# Substitutions in a minibinder against an AbiEi family antitoxin domain

The target was a type IV toxin-antitoxin system AbiEi family antitoxin domain-containing protein from Gammaproteobacteria, and the sequence used may represent just one of its domains. The binder was a 68-residue minibinder. No affinities were measured: every structure and outcome here is a computed prediction.

Target sequence: MDRLTAINKLDKFSKMGRAIFLLQDLEVIFADETSRTLQKSIDRLTKAGLLLRITKGVYIYTRASMGSYPLETIAKNIRRGEYNYISLESALSQYGFISQIPIDRLTIMSTGRAGEFKTSWGVIEITHTSREPSEILKATLESRGPLRIAKKETALRDQKRVGRNMHLVQLEELNYV

Starting binder sequence: MSAKRRKLRREAKELVRFSLEQGVKPKKIMRVVLRSLGKGFSEERKEELRQMTRELIAEVQAEMAAAQ

Here is the predicted structure of the unmutated complex.
Amino acid sequence: MDRLTAINKLDKFSKMGRAIFLLQDLEVIFADETSRTLQKSIDRLTKAGLLLRITKGVYIYTRASMGSYPLETIAKNIRRGEYNYISLESALSQYGFISQIPIDRLTIMSTGRAGEFKTSWGVIEITHTSREPSEILKATLESRGPLRIAKKETALRDQKRVGRNMHLVQLEELNYV
Amino acid sequence: MSAKRRKLRREAKELVRFSLEQGVKPKKIMRVVLRSLGKGFSEERKEELRQMTRELIAEVQAEMAAAQ
């Protein structure tokens, strides 16, 4: 597949607001190619700077806009189909229980595999949760971005279970007891 | 149906719909679904996914025809 054909197809999706493509998406978009030919095309597009590989099977189309929540959008796509929510240090910082964390670091809980992913927009840290999906929905709130955020109690419980940075947690409840 | 099966069915249906919208033929759709969603499945589980995918292709095709 030539570069102009790839640009024309991917630009269609980017105009609809889509910047991130999984390998499965590219297999559908470029279905006329075999898997071997598709991988070679992806390699060429990556070398040309039109695709940026975030991790195995997850690509950013560099001509597309990432919008206002790039780390959350990337995280959602790295764990597409899983239940993902902002928790731990990111949630605790947003609630004021931790003084601050770097703006370029996002901590989430996921029903998917744990992992750490470095991107041009910052670092995504994924911790696994065994919570059932129905419990996750009850334990989280919609946010302004693409991901739900843990309720205060949920974020504190998640942090305690992970067992890190507890000395950084500032609880007004404890201060008033 | 378990929460995991409900999730798998939702994901498969979404991928099937996207594929049909892009004009992908059913044989290729089956390959994409198995590679993407059936990774690490036993042969028994893969056969369950094949049957689910065949049903979803027919279901989505009917939905798309009704929407015209």

The starting design met the target mainly through two helices. On the binder's first helix, Lys7 formed a salt bridge with target Glu82, and Glu11 lay against target Gly81. Further along, binder Phe18 packed against target Phe13, Asp25, Val28 and Ile29, while binder Ser19 and Gln22 also touched Val28.

Val24, in the binder's connecting loop, rested on target Ala31. On the second helix, Lys28 hydrogen-bonded to the backbone of that alanine, and Arg35 made a salt bridge with target Glu27 and a hydrogen bond to target Ser35.

Each variant was built on, and compared with, the best design so far, called the reference. The starting design was the first reference.

## 1. R10L and R35K

With R10L and R35K introduced into the binder, predicted binding weakened. Arg10, on the first helix, had only grazed target Tyr83, and leucine made no lasting contact. On the second helix, Lys35 kept the hydrogen bond to target Ser35 and lay against Glu27, but the salt bridge disappeared and the pose shifted.

Lysine preserves the charge of arginine but lacks its reach and its broad guanidinium group. That may have mattered, although the two substitutions were not separated. Neither was kept.

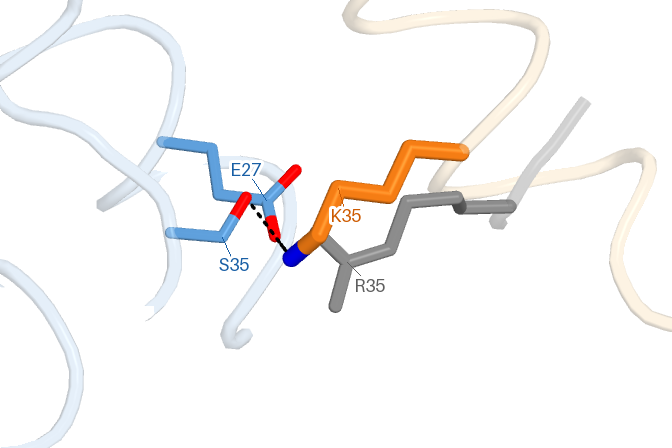
R35K beside target Glu27 and Ser35, with the old side chain in gray, the new one in orange and target residues in blue. The close-ups each come from a single predicted structure, whose polar contacts are dashed; the description keeps to bonds found in a majority of the models.

## 2. Q22L

As for Q22L, predicted binding suffered badly. Gln22, on the binder's first helix, had packed against target Val28, and with leucine there the complex could not be modelled with confidence. A hydrophobic side chain might seem a natural partner for valine, but this position may need an unbranched stem or a polar tip. The reference stayed as it was.

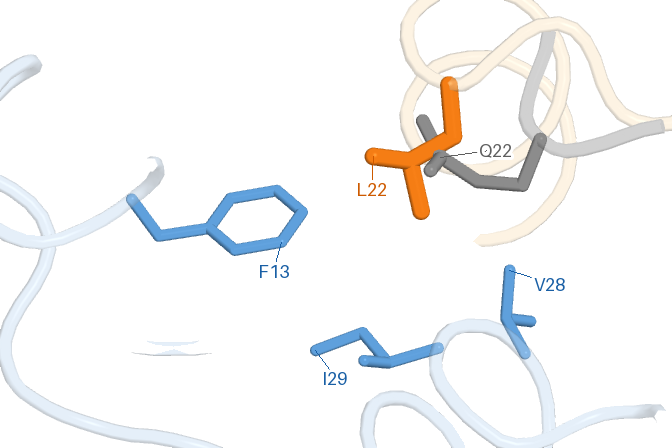
Q22L with target Phe13, Val28 and Ile29.

## 3. E11K

E11K appeared to boost modelled binding greatly. Glu11, on the first helix, had lain against target Gly81, in the same loop as the acidic Glu82. Lysine kept that contact and added a salt bridge to Glu82, which binder Lys7 already engaged.

The gain plausibly came from removing a negative charge near an acidic residue, from the new ion pair, or from both. This variant became the reference.

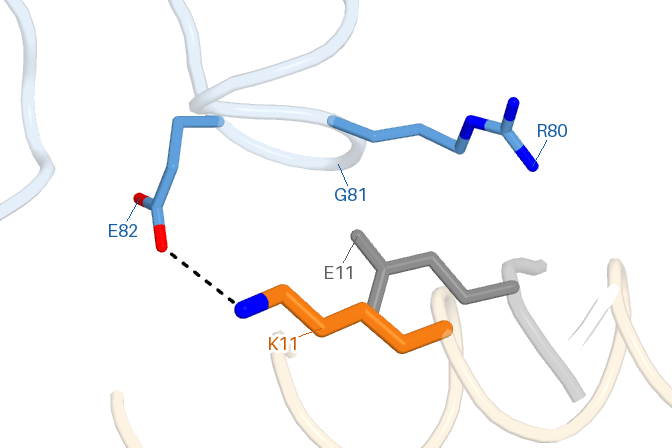
E11K with target Arg80, Gly81 and Glu82.

## 4. Q22N and R35N

For the Q22N and R35N variant, the computed result was a loss relative to the reference. In the reference, binder Gln22 reached both Phe13 and Val28 of the target, whereas the shorter asparagine reached only Val28. Asn35 lost the salt bridge to target Glu27 and merely brushed that residue and Ser35.

Binder Val24 picked up a contact with target Val28, evidently too little to compensate. Shortening either side chain could have caused the loss, and both substitutions were dropped.

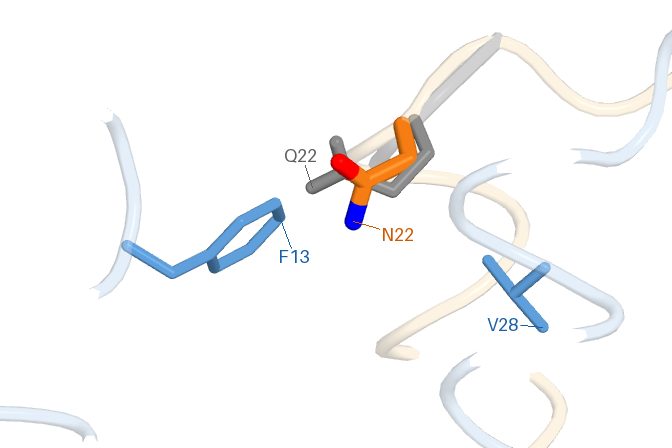
Q22N with target Phe13 and Val28.

## 5. K7Q and K11S

The K7Q and K11S variant was predicted to keep roughly the affinity of the reference. Both first-helix lysines gave up their salt bridges to target Glu82. In a shifted pose, Gln7 hydrogen-bonded to Glu82 and the Gly81 backbone and packed against Tyr83. Ser11 hardly reached Gly81, and binder Arg10 lost its hydrogen bond to that residue's backbone.

Neutral hydrogen bonds could apparently stand in for ion pairs at this loop. The result also suggested that part of the benefit of E11K lay simply in removing the glutamate. The reference retained both lysines.

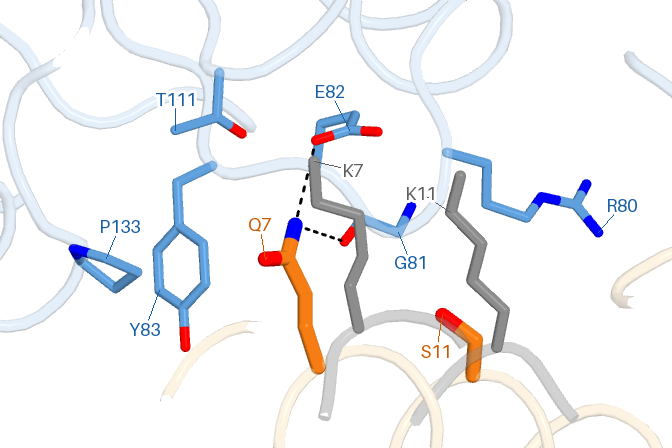
K7Q and K11S with target Arg80, Gly81, Glu82, Tyr83, Thr111 and Pro133.

## 6. F18W

When F18W was introduced, predicted binding weakened sharply. Phe18, on the binder's first helix, had sat among target Phe13, Asp25, Val28 and Ile29. Tryptophan kept the hydrophobic partners but exchanged Asp25 for target Arg18.

That modest change in contacts did not explain so large a loss, though the bulkier indole may have fitted the site poorly. Phenylalanine was retained.

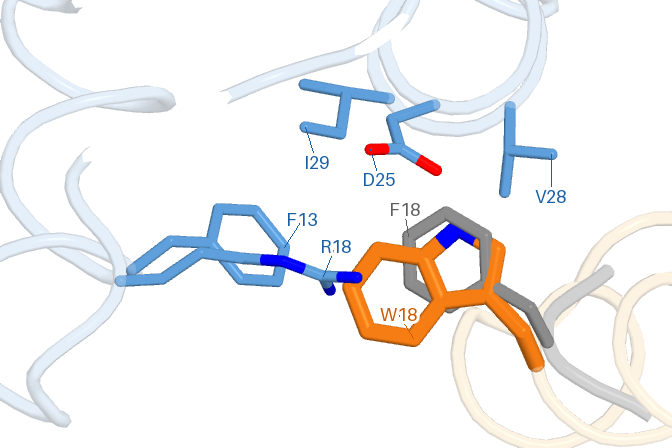
F18W with target Phe13, Arg18, Asp25, Val28 and Ile29.

## 7. L15E and K39R

In the case of L15E with K39R, modelled binding was essentially unaffected. The binder, however, adopted a different pose. Leu15, on the first helix, had packed against target Gln24, while Glu15 only skimmed Ser134 and Leu137. Lys39, in a binder loop, had been close to the like charge of target Lys56, and Arg39 had no stable partner.

Because the binder had moved, the tie said little about whether either substitution suited the original site. Neither was carried forward.

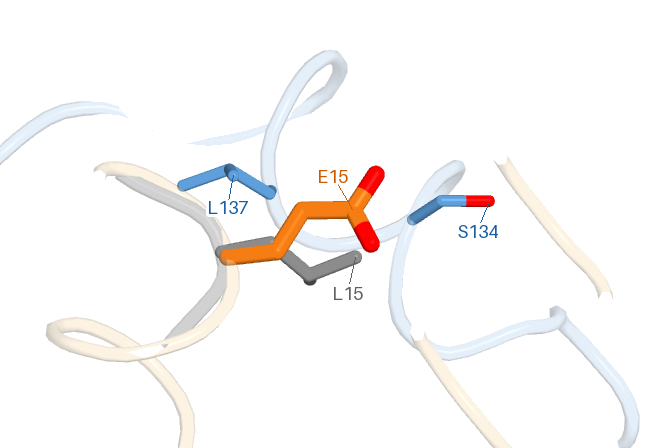
L15E with target Ser134 and Leu137, the old binder laid onto the new pose.

## 8. S19T and L37P

S19T together with L37P appeared to compromise predicted binding severely. Binder Ser19 had packed against target Val28, and Leu37 had made only glancing contact with target Gln24. No reliable pose emerged for the variant.

Proline lacks a backbone amide hydrogen and could have disrupted the second helix, while the extra methyl of threonine could have crowded Val28. Either might have been responsible, and both were discarded.

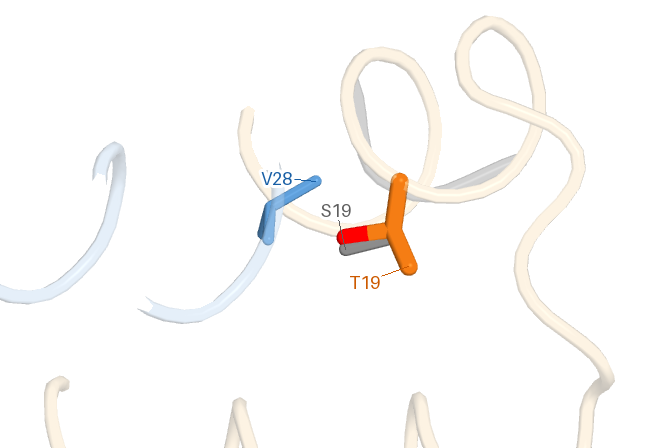
S19T with target Val28.

## 9. V32L and R35G

For V32L with R35G, the computed result was near parity with the reference. Both positions lay on the second helix. Val32 had packed against target Glu27, and the longer leucine reached Val28 as well. Gly35, with no side chain, gave up the salt bridge to Glu27 and the contact with target Ser35.

The Arg35 salt bridge was therefore dispensable in this combination, perhaps because the added packing offset its loss. This also cautioned against blaming position 35 alone for variants 1 and 4. The reference was unchanged.

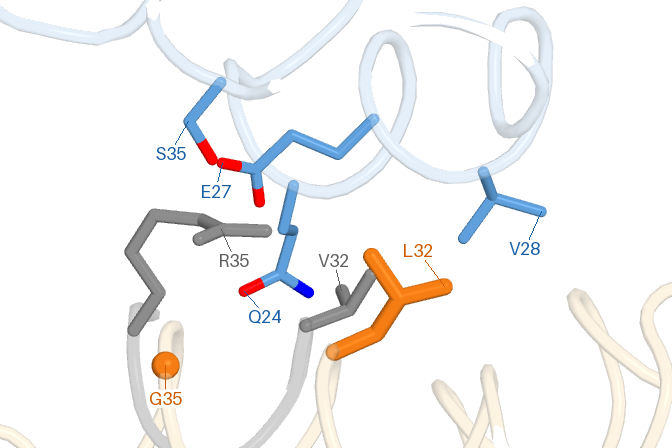
V32L and R35G with target Gln24, Glu27, Val28 and Ser35.

## 10. Q22F

The Q22F variant was predicted to lose much of its affinity. Binder Gln22 had lain against target Phe13 and Val28, but an aromatic ring in its place yielded no dependable complex. Together with Q22L, this suggested that bulky nonpolar side chains suited the position poorly despite its hydrophobic neighbours. Glutamine stayed.

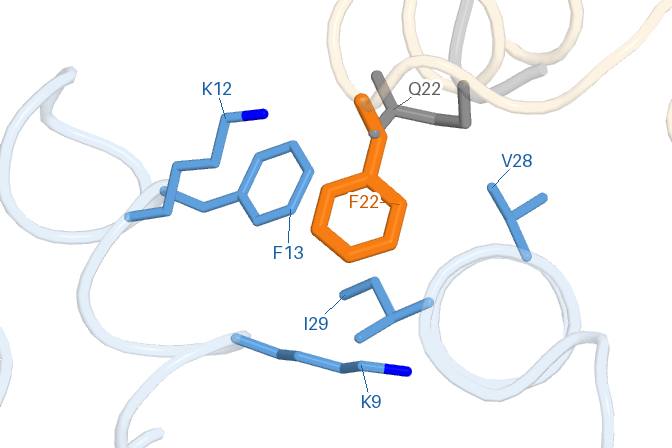
Q22F with target Lys9, Lys12, Phe13, Val28 and Ile29.

## 11. L15K and F18L

Once L15K and F18L were introduced, predicted binding fell steeply. On the first helix, Leu15 had packed against target Gln24, and Phe18 against the patch around Phe13 and Val28. The variant could not be placed on the target with confidence.

Putting a charge at one packing position and shrinking the other may have left too little nonpolar surface to seat the helix. Their separate effects were unresolved, and neither was kept.

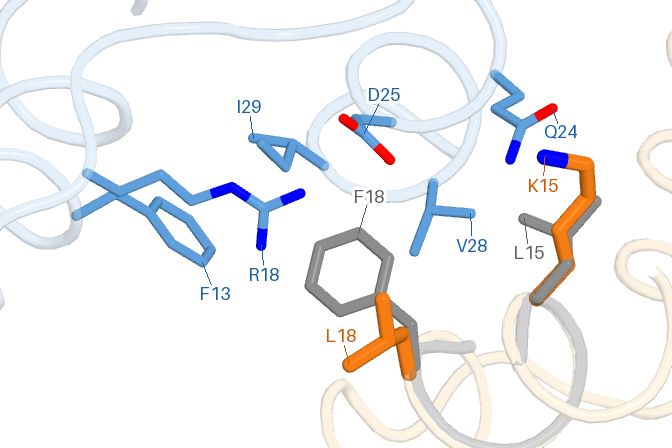
F18L and L15K with target Phe13, Arg18, Gln24, Asp25, Val28 and Ile29, the variant laid onto the earlier design's pose.

## 12. S19K

As for S19K, modelled binding suffered heavily. Ser19, on the binder's first helix, had sat against target Val28, and with lysine no convincing pose was found. Target Asp25 and Glu27 were nearby, but a long, charged side chain probably could not fit where serine had. This reading also agreed with the variant containing S19T. Serine was retained.

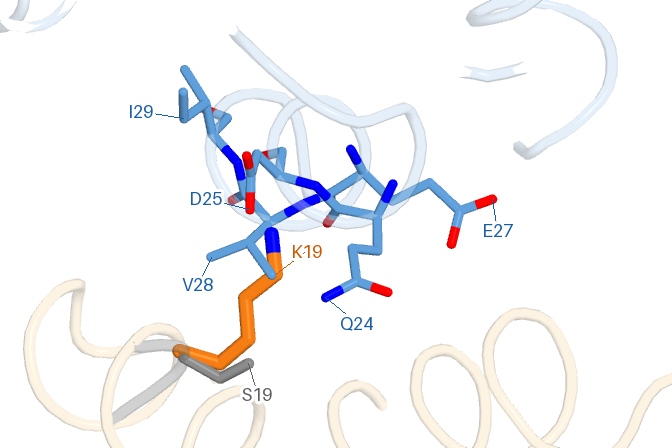
S19K with target Gln24, Asp25, Glu27, Val28 and Ile29, the variant laid onto the earlier design's pose.

## 13. F18L and V32L

F18L together with V32L appeared about neutral for predicted binding. The pose, though, was different. Binder residue 18 left the Phe13 and Val28 patch for target Tyr83 and Leu137, and residue 32 moved from target Glu27 to Pro133.

The tie thus did not show that leucine could replace Phe18 in place. Neither variant containing F18L had a confident pose at the original site, consistent with the phenyl ring anchoring it. The reference stood.

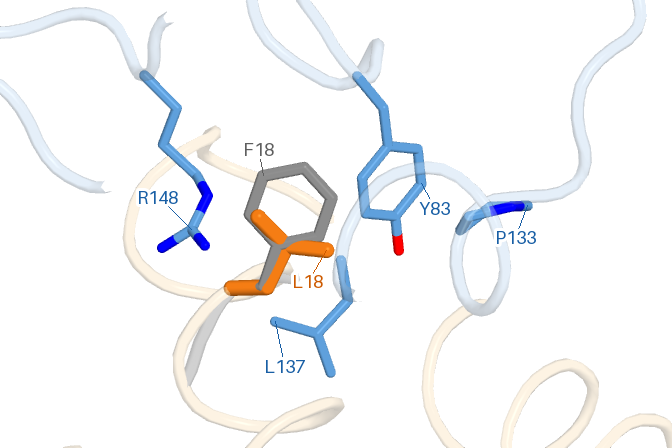
F18L with target Tyr83, Pro133, Leu137 and Arg148, the old binder laid onto the new pose.

## 14. F18W and K28Y

For F18W with K28Y, the computed result was a large loss relative to the reference. Binder Phe18 had occupied the hydrophobic patch, and Lys28 had packed against target Ala31 and hydrogen-bonded to its backbone. No trustworthy pose was obtained.

Since F18W alone had already been very unfavorable, little could be concluded about Tyr28. Both substitutions were set aside.

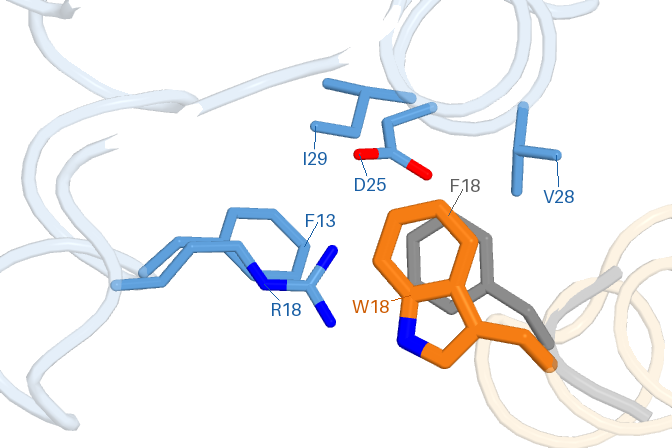
F18W with target Phe13, Arg18, Asp25, Val28 and Ile29.

## 15. R31E and S36N

The R31E and S36N variant was predicted to gain affinity. Both positions lay on the second helix, and residue 31 had no persistent target contact as either arginine or glutamate. Ser36 had scarcely reached target Gln24 and Glu27, whereas the longer asparagine packed against Gln24 and hydrogen-bonded to Glu27. Binder Lys28 lost its hydrogen bond to the target Ala31 backbone.

The amide of Asn36 offered the more visible explanation, but R31E could have acted through overall charge or helix stability, so neither could take sole credit. The variant became the reference, with E11K still in place.

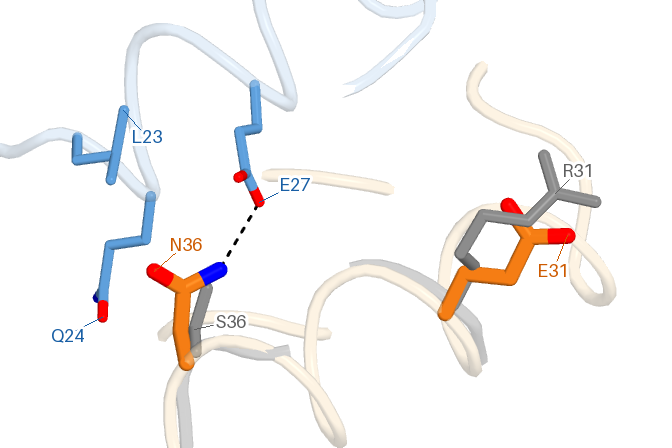
S36N and R31E with target Leu23, Gln24 and Glu27.

## 16. Q22E and V32I

With Q22E and V32I introduced, predicted binding stayed about the same. Binder Glu22 preserved the packing against target Phe13 and Val28 and added a salt bridge to target Lys12. Ile32 kept the contact with target Glu27 and extended to Val28.

Glutamate shares the shape and polar tip of glutamine, which may be why it was tolerated. The contacts did not explain why the additions brought no gain. Neither substitution was adopted.

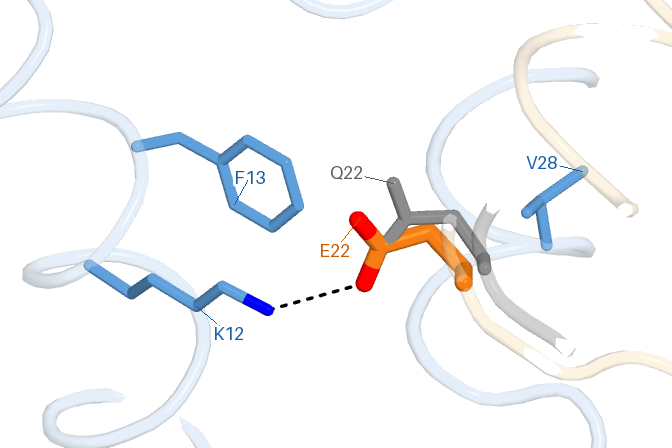
Q22E with target Lys12, Phe13 and Val28.

## The resulting design

The best design overall was variant 15, carrying E11K, R31E and S36N. It was predicted to bind far better than the starting design, with a confidently modelled interface.

Final binder sequence: MSAKRRKLRRKAKELVRFSLEQGVKPKKIMEVVLRNLGKGFSEERKEELRQMTRELIAEVQAEMAAAQ

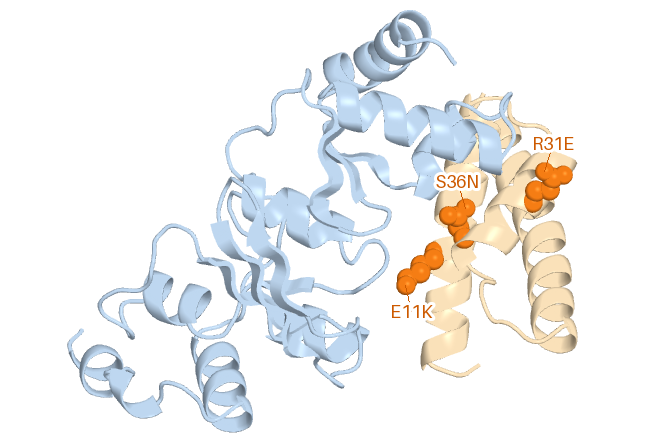
The whole final complex, with the target in pale blue, the binder in pale orange and the side chains that differ from the start as orange spheres.

## What the target wants from a binder

The predictions favored a close fit around target Phe13, Val28 and Ile29: phenylalanine at binder position 18, a small serine at 19, and a polar side chain of glutamine's length at 22. Trp18, Lys19, Leu22 and Phe22 were each strongly disfavored on their own. Leu15, against target Gln24, and Phe18 were worth keeping, since replacing either with a charged or smaller residue accompanied a changed or uncertain pose.

At the target's Gly81 and Glu82 loop, the predictions favored lysines at binder positions 7 and 11, with a neutral polar pair doing about as well. Glutamate at 11 was best avoided.

Along target Gln24 and Glu27, they favored Asn36, tested only with Glu31, and an aliphatic residue at 32. Arg35 supplied a salt bridge but was dispensable alongside Leu32. Proline within the second helix remained a risk to avoid, although its effect was never isolated.